# Interface edits in a minibinder against a Nostocales amine oxidase

The target was an amine oxidase from Nostocales, possibly a single domain of that protein. Its binding site spanned several strands and the neighboring loops and helices.

Target sequence: MDMLDGLYILDENQQPIAPTTLEQWSKWRKDDNNLQVDLSIFSWGKVSTIFLGKDYSNFPNQEPQLFETMVFGGEHNGQFRRYSTWEQAVQGHKEVCMLVKAIGEKES

Starting minibinder, 91 residues: SEELKEKVKKLVEILREKVKKNFPKIDFDEVFSVSLKDGRPYLIMSDLFQNPNKDNETIEKIIGIIEGLAKELGLNYEKFYEPQAIIVRFI

Predicted starting complex, target first:
């Protein structure tokens, strides 16, 4: 059970839950469709938001950081944001997409 | 510096040809991106979620190619392993 600390899968309502076994967690994560929240393709690159399957928080008592948006290409290449819930990740993806589109349009 | 940028540009050109030859199922422009942050070039290799060649062996071979090219071109760098990407920052 201690080997499962900080590991998560998603239930049918996209809510993070503890896996029952390490094998369940490992098998569940191999299906990329289980991990993807959103993917937006642009002429210059992409914005990808996924479920991380484990907690990337850096501090005790921080809310778990279980989702991530990352920007590939363009002026914001390599920038990322992390979130604790599916709903935050969905909204965060939209916000990042709006930011990168607005800046790119004004600077091009 | 301009020398750093030119060396990284050369590295990327050679890397593109090596990946095309040795891993033809990989779309280079889909997987790799290069950017400049605070005057330093960054090479980002995205996680290959939808690529049929996604596996640790392929990823490590490509990293080895990048590191070998950096040594040949006299480039110093740092590697960062992130959830969706491997990032190489040139110094």
């Amino acid at each position: 059970m201690d080997m499962l600390d900080g590991l998560y899968i998603l239930d049918e309502n996209q809510q993070p839950i503890a896996p029952t076994t390490l094998e369940q967690w490992s098998k569940w994560r191999k299906d990329d469709n289980n991990l993807q929240v959103d993917l937006s393709i642009f002429s210059w690159g992409k914005v990808s938001t996924i479920f991380l399957g484990k907690d990337y928080s850096n501090f005790p008592n921080q809310e778990p950081q279980l989702f991530e948006t990352m920007v590939f290409g363009g002026e914001h290449n390599g920038q990322f944001r992390r979130y604790s819930t599916w709903e935050q990740a969905v909204q965060g993806h939209k916000e990042v997409c709006m930011l990168v589109k607005a800046i790119g349009e004004k600077e091009s | 510096s301009e020398e750093l940028k030119e060396k990284v540009k050369k590295l990327v050109e050679i890397l593109r040809e090596k990946v095309k030859k040795n891993f033809p199922k990989i779309d280079f422009d889909e997987v790799f991106s290069v950017s400049l942050k605070d005057g330093r070039p960054y090479l980002i290799m995205s996680d290959l979620f939808q690529n049929p060649n996604k596996d640790n062996e392929t990823i490590e071979k490509i990293i080895g190619i990048i590191e070998g090219l950096a040594k040949e071109l006299g480039l110093n760098y740092e590697k960062f392993y992130e959830p969706q990407a491997i990032i190489v920052r040139f110094i």

All structures were computed, and every binding outcome was inferred from them without any measurement.

The target's strands presented nonpolar Ile50, Met70, Phe72 and Phe80 alongside polar Ser48, Glu68 and Arg82, while a loop displayed Asn77. In the starting model, the binder's first two strands met target Phe72 and Asn77, and a binder loop carrying Pro83 and Gln84 lay against the region around target Glu68. Each variant was made from, and compared with, the best design up to that point, called the baseline.

## The target's strands and the Asn77 loop

Q50K with A85F was predicted to be detrimental to binding relative to the baseline. Binder Gln50, in a loop, had only grazed target Asp32, and Ala85, on the fourth strand, had lightly touched target Met70 and Phe72. The variant could not be placed reliably on the target. Phenylalanine may have been too bulky there, but its effect was not separated from that of the lysine. Neither edit was kept.

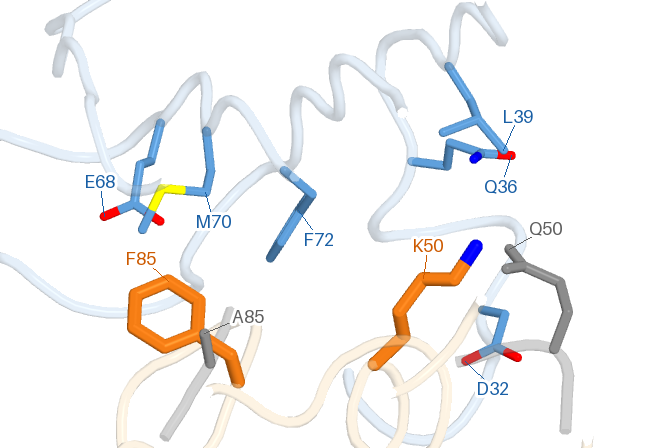
A85F and Q50K near target Asp32, Met70 and Phe72, with old side chains in gray, new ones in orange and target residues in blue. The close-ups each come from a single predicted structure, whose polar contacts are dashed; the description keeps to bonds found in a majority of the models.

The I44H and Q84K variant was modelled as a far weaker binder than the baseline and was discarded. Binder Ile44, on the second strand, had rested against target Phe72 and Asn77. Binder Gln84 had hydrogen-bonded to the side chains and backbones of target Ser48 and Glu68 while fitting against Ile50 and Met70. No dependable binding arrangement remained. Lysine cannot both donate and accept hydrogen bonds as an amide does, and the more polar histidine may also have contributed.

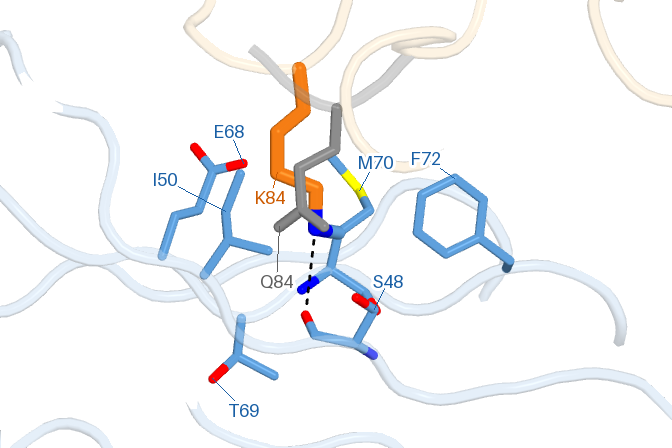
Q84K among target Ser48, Ile50, Glu68 and Met70.

The K37R variant looked like neither a better nor a worse binder in the prediction. On the binder's first strand, Lys37 had made no consistent contact, whereas Arg37 hydrogen-bonded to the backbone of target Gly78. An exposed bond of this kind may gain little over bonding to water. The baseline retained lysine.

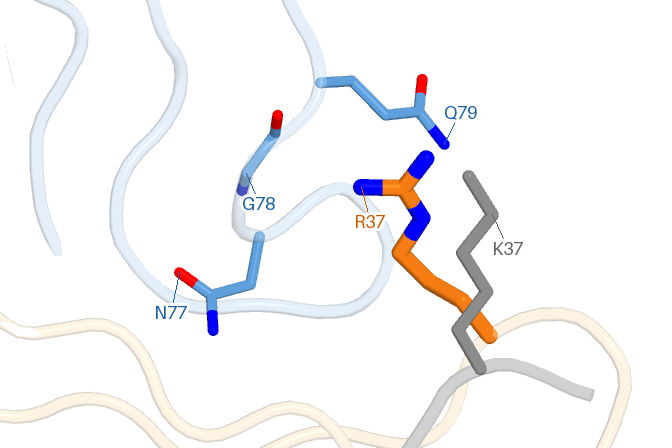
K37R beside target Asn77, Gly78 and Gln79.

S46Y with Q84F was predicted to be highly detrimental to binding and was not adopted. Binder Ser46, on the second strand, had sat against target Phe72, and the variant had no well-defined position on the target. Phenylalanine could not supply the side-chain hydrogen bonds of binder Gln84, while tyrosine may have crowded a space that suited serine.

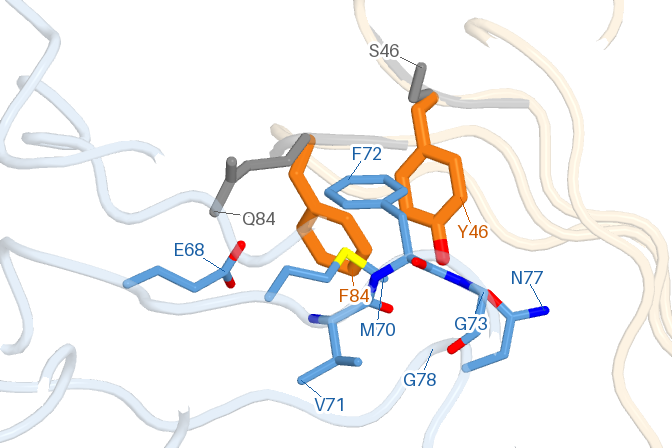
Q84F and S46Y, overlaid on the earlier design's pose, near target Glu68, Met70, Phe72 and Asn77.

## Around target Lys46 and Glu68

The E30N and Y42M variant was computed to be a stronger binder and became the baseline. Binder loop residue 30 only brushed target Lys46, whether as glutamate or asparagine. On the second strand, binder Tyr42 had lacked a persistent contact, and Met42 just reached target Asn77. These marginal contacts did not explain the gain, and neither edit could be credited individually.

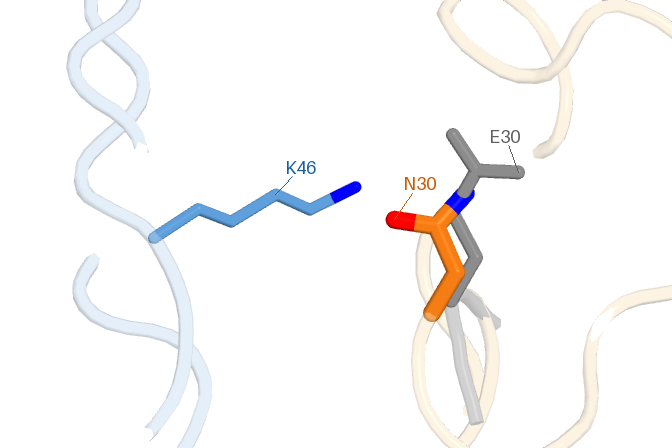
E30N next to target Lys46.

The F49A and P83N variant looked like a much worse binder in the model and was set aside. Binder Phe49, in a loop, had leaned on target Asp32, and Pro83 had nestled against target Leu52, Tyr56 and Glu68. No reliable complex emerged after the edits. Both removed nonpolar surface, and losing proline may also have loosened the loop that presented binder Gln84.

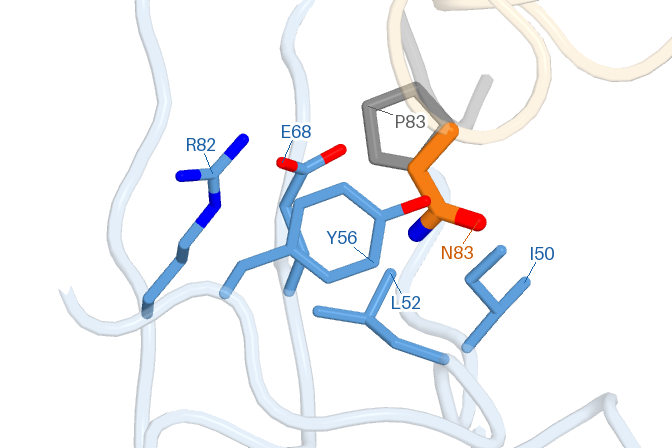
P83N, overlaid on the earlier design's pose, near target Leu52, Tyr56, Glu68 and Arg82.

Q84R alone was predicted to be severely detrimental to binding, so glutamine stayed. The hydrogen-bond network with target Ser48 and Glu68 gave way to an uncertain placement of the whole binder. Although arginine can pair with glutamate, this site apparently depended on the size and bonding pattern of a neutral amide.

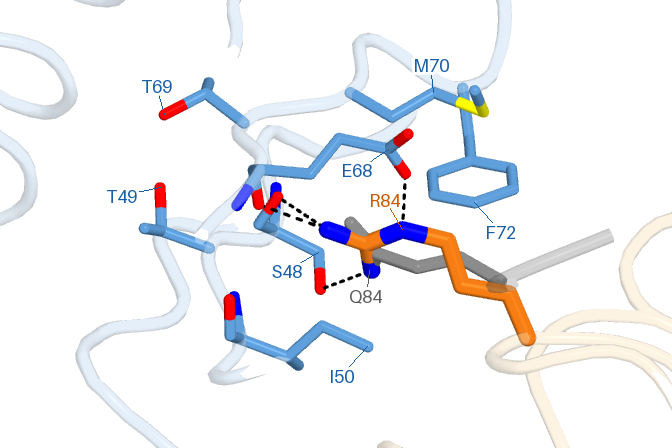
Q84R among target Ser48, Ile50, Glu68 and Met70.

The M42L and S46E variant was expected to be a far weaker binder and was dropped. Binder Met42 had only skimmed target Asn77, while Ser46 had contacted target Phe72. The variant's contacts could not be assigned with confidence. A larger, charged side chain beside that aromatic ring was a plausible cause, although leucine was not tested separately.

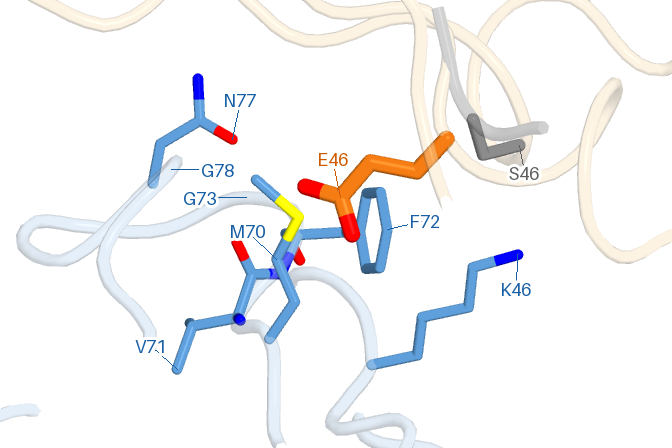
S46E, overlaid on the earlier design's pose, near target Lys46, Met70 and Phe72.

The N30D variant looked about equal to the baseline in predicted binding. Binder Asn30 had made glancing contact with target Lys46, and Asp30 hydrogen-bonded to it through the binder's backbone. The added negative charge produced no salt bridge, and asparagine was retained.

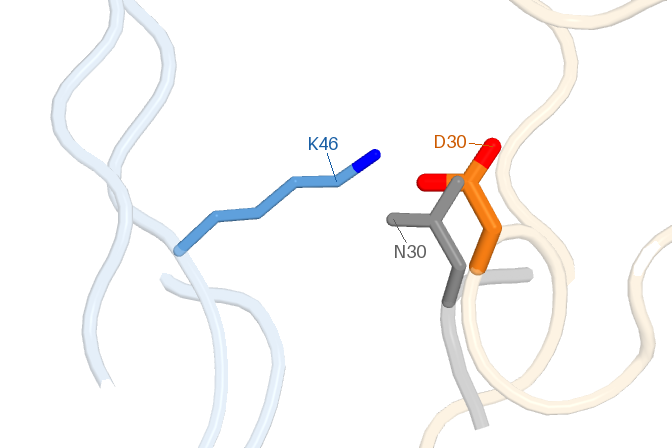
N30D next to target Lys46.

## The binder's strands and Pro83 loop

S35H was predicted to be detrimental to binding and was not kept. Binder Ser35, on the first strand, had fitted against target Asn77, whereas His35 made only faint contact with Glu75 and Asn77. The larger ring probably could not settle as closely against this target loop.

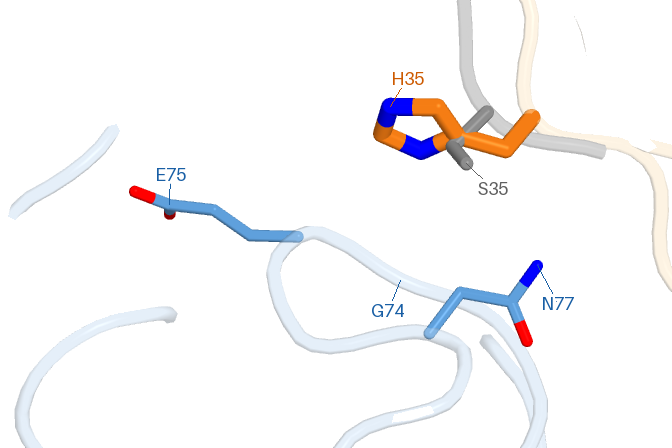
S35H beside target Gly74, Glu75 and Asn77.

The P83V and A85V variant was modelled as a much weaker binder, leaving the baseline unchanged. Binder Pro83 had lain against target Leu52, Tyr56 and Glu68, and binder Ala85 against target Phe72. With the valines, the binding geometry was unresolved. Both positions stayed nonpolar, which suggested that shape or backbone conformation mattered at one or both.

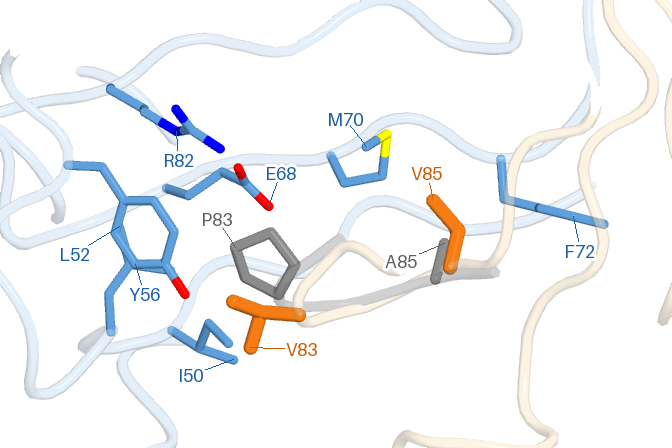
P83V and A85V near target Leu52, Tyr56, Glu68 and Phe72.

The I44R and P83I variant looked like a far worse binder in the prediction and was rejected. No trustworthy arrangement replaced the contacts of binder Ile44 with target Phe72 and Asn77, or those of binder Pro83 around target Tyr56. Arginine brought length and charge to a packing position, and isoleucine lacked proline's backbone constraint. Either could have caused the loss.

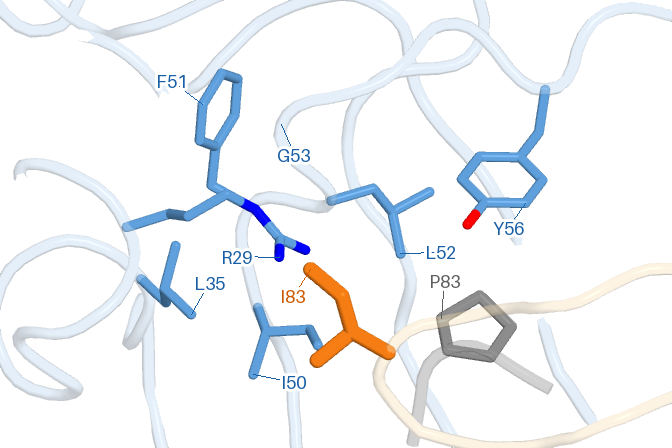
P83I near target Ile50, Leu52 and Tyr56.

K37R with I44V was predicted to be beneficial for binding, and both edits entered the baseline. Binder Lys37 had grazed target Glu75 and Gln79, whereas Arg37 lay along Glu75 and hydrogen-bonded to its backbone. The smaller Val44 preserved the contacts with target Phe72 and Asn77. Elsewhere, the backbone of binder Ser33 gained a hydrogen bond to target Asn77, and binder Lys54 lost its salt bridge to target Asp32. Because K37R alone had been neutral in an earlier background, valine or the combination may have let the strands sit better against the loop.

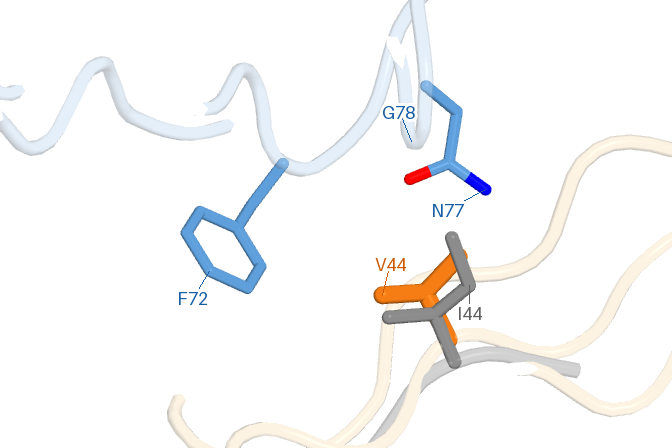
I44V against target Phe72, Asn77 and Gly78.

## From target Arg82 to the Asn77 loop

The N30D and E82I variant was computed to be a weaker binder and was not carried forward. In this baseline, the backbone of binder Asn30 had hydrogen-bonded to target Lys46, which Asp30 only brushed. On the third strand, binder Glu82 had formed a salt bridge with target Arg82, despite lying near the like-charged Glu68. Ile82 instead contacted target Met70 and Phe80. Binder Ala85 and Ile87 also gained contact with Met70, and binder Arg37 formed a salt bridge with target Glu75. Since N30D had earlier been neutral, losing the pairing with Arg82 probably outweighed these additions.

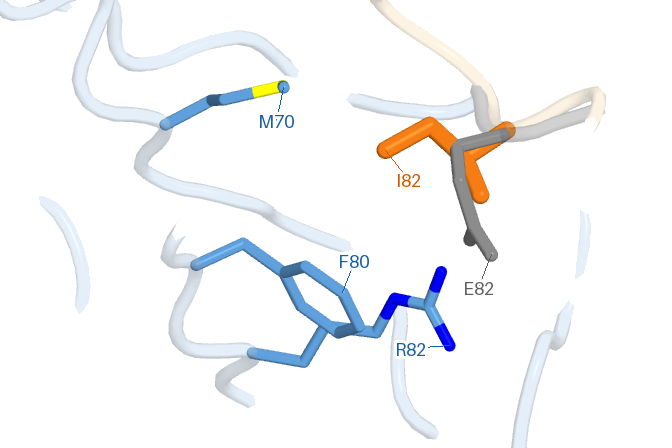
E82I near target Met70, Phe80 and Arg82.

The S33P and S35N variant looked like a worse binder in the model, so both first-strand serines stayed. Binder Pro33 kept serine's contact with target Phe72 and its backbone hydrogen bond to Asn77, and added packing against Gly73 and Asn77. Binder Ser35 had both touched and hydrogen-bonded to Asn77, whereas Asn35 bonded only to its backbone. Binder Val44 reached target Gly78 and binder Ser46 bonded to target Lys46, but binder Pro83 lost contact with target Glu68. Proline often distorts strands, and the pair may have shifted the binder unfavorably.

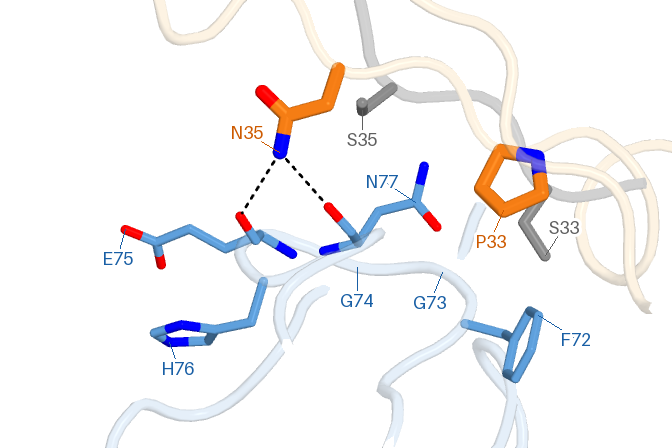
S33P and S35N along target Phe72, Gly73 and Asn77.

S33Q with V44L was predicted to be neutral for binding, and the baseline stood. Binder Gln33 contacted target Phe72 and Gly73 but lacked the backbone hydrogen bond to Asn77. Binder Leu44 kept valine's contacts with target Phe72 and Asn77 and extended to Gly78. The added packing may have offset the lost bond.

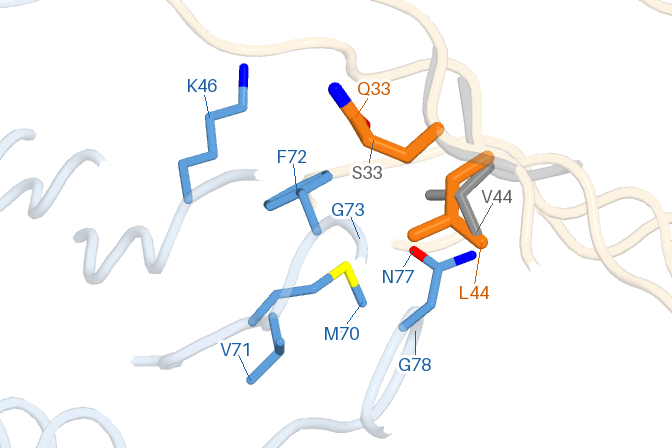
V44L and S33Q near target Phe72, Gly73, Asn77 and Gly78.

The R37K and Q84K variant was expected to be a far weaker binder and was discarded. Binder Arg37 had engaged target Glu75, and binder Gln84 had bridged target Ser48 and Glu68, but the variant took up no clear position. Given the neutral exchange at position 37 and the large loss with Q84R earlier, removal of the glutamine was the likelier cause.

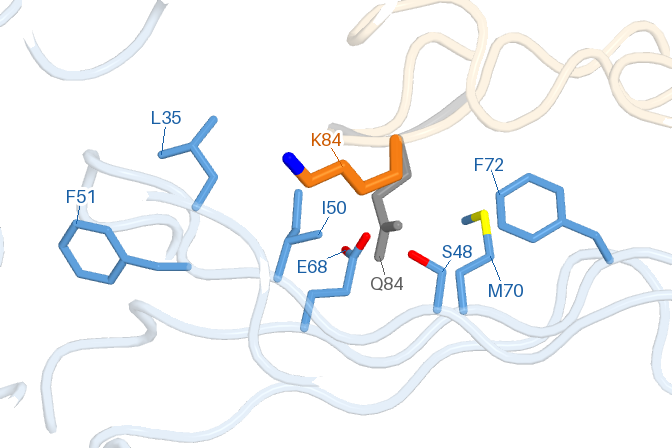
Q84K, overlaid on the earlier design's pose, among target Ser48, Ile50, Glu68 and Met70.

The M42Y variant looked like a far better binder in the prediction and became the baseline. Binder Met42 had only skimmed target Asn77 and Gly78, whereas Tyr42 rested on Asn77 and hydrogen-bonded to it through the binder's backbone. Binder Ser35 traded its packing against Asn77 for contact with target Gly74 and a hydrogen bond to that residue's backbone, and binder Arg37 gained contact with target His76. Tyrosine suits strands and may have steadied this edge of the interface. It had made no lasting contact in the starting design, so its value probably depended on the intervening edits.

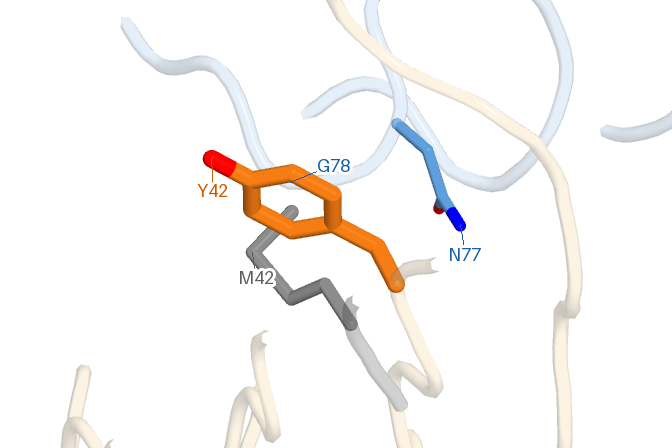
M42Y beside target Asn77 and Gly78.

## The whole interface

The M42Y variant was the best design overall, with a confidently modelled interface and far better predicted binding than the start. Because position 42 had returned to tyrosine, its net edits were E30N, K37R and I44V.

Final sequence: SEELKEKVKKLVEILREKVKKNFPKIDFDNVFSVSLRDGRPYLVMSDLFQNPNKDNETIEKIIGIIEGLAKELGLNYEKFYEPQAIIVRFI

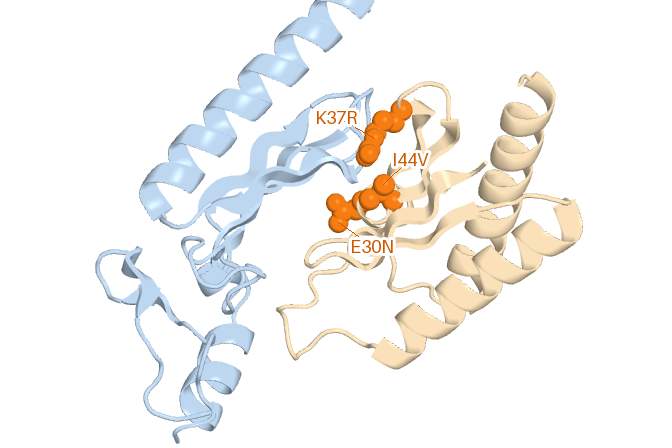
The final complex, with the target in pale blue, the binder in pale orange and side chains that differ from the start as orange spheres.

The predictions most clearly favored glutamine at binder position 84, where its amide bonded to target Ser48 and Glu68. Every variant with lysine, arginine or phenylalanine there fared far worse, although only arginine was tested alone. Around it, they favored binder Glu82 for pairing with target Arg82, a rigid Pro83 against target Leu52 and Tyr56, and a small Ala85 over target Met70 and Phe72. These neighboring preferences rested on combined edits.

At target Phe72 and the Asn77 loop, the predictions favored small serines at binder positions 33, 35 and 46, an aliphatic residue such as valine at 44, and an aromatic Tyr42 in the company of Arg37 and Val44. Binder position 30 accepted asparagine or aspartate when edited alone, and glutamine at 33 was tolerated together with leucine at 44.

Beyond replacements of binder Gln84, the predictions disfavored variants that removed Pro83 or the Glu82 salt bridge, enlarged residues 35, 46 or 85, put histidine or arginine at 44, or placed proline at 33. Additional contacts did not reliably improve predicted binding, which appeared to depend on a close fit to the target's Asn77 loop while the network around binder Gln84 stayed intact.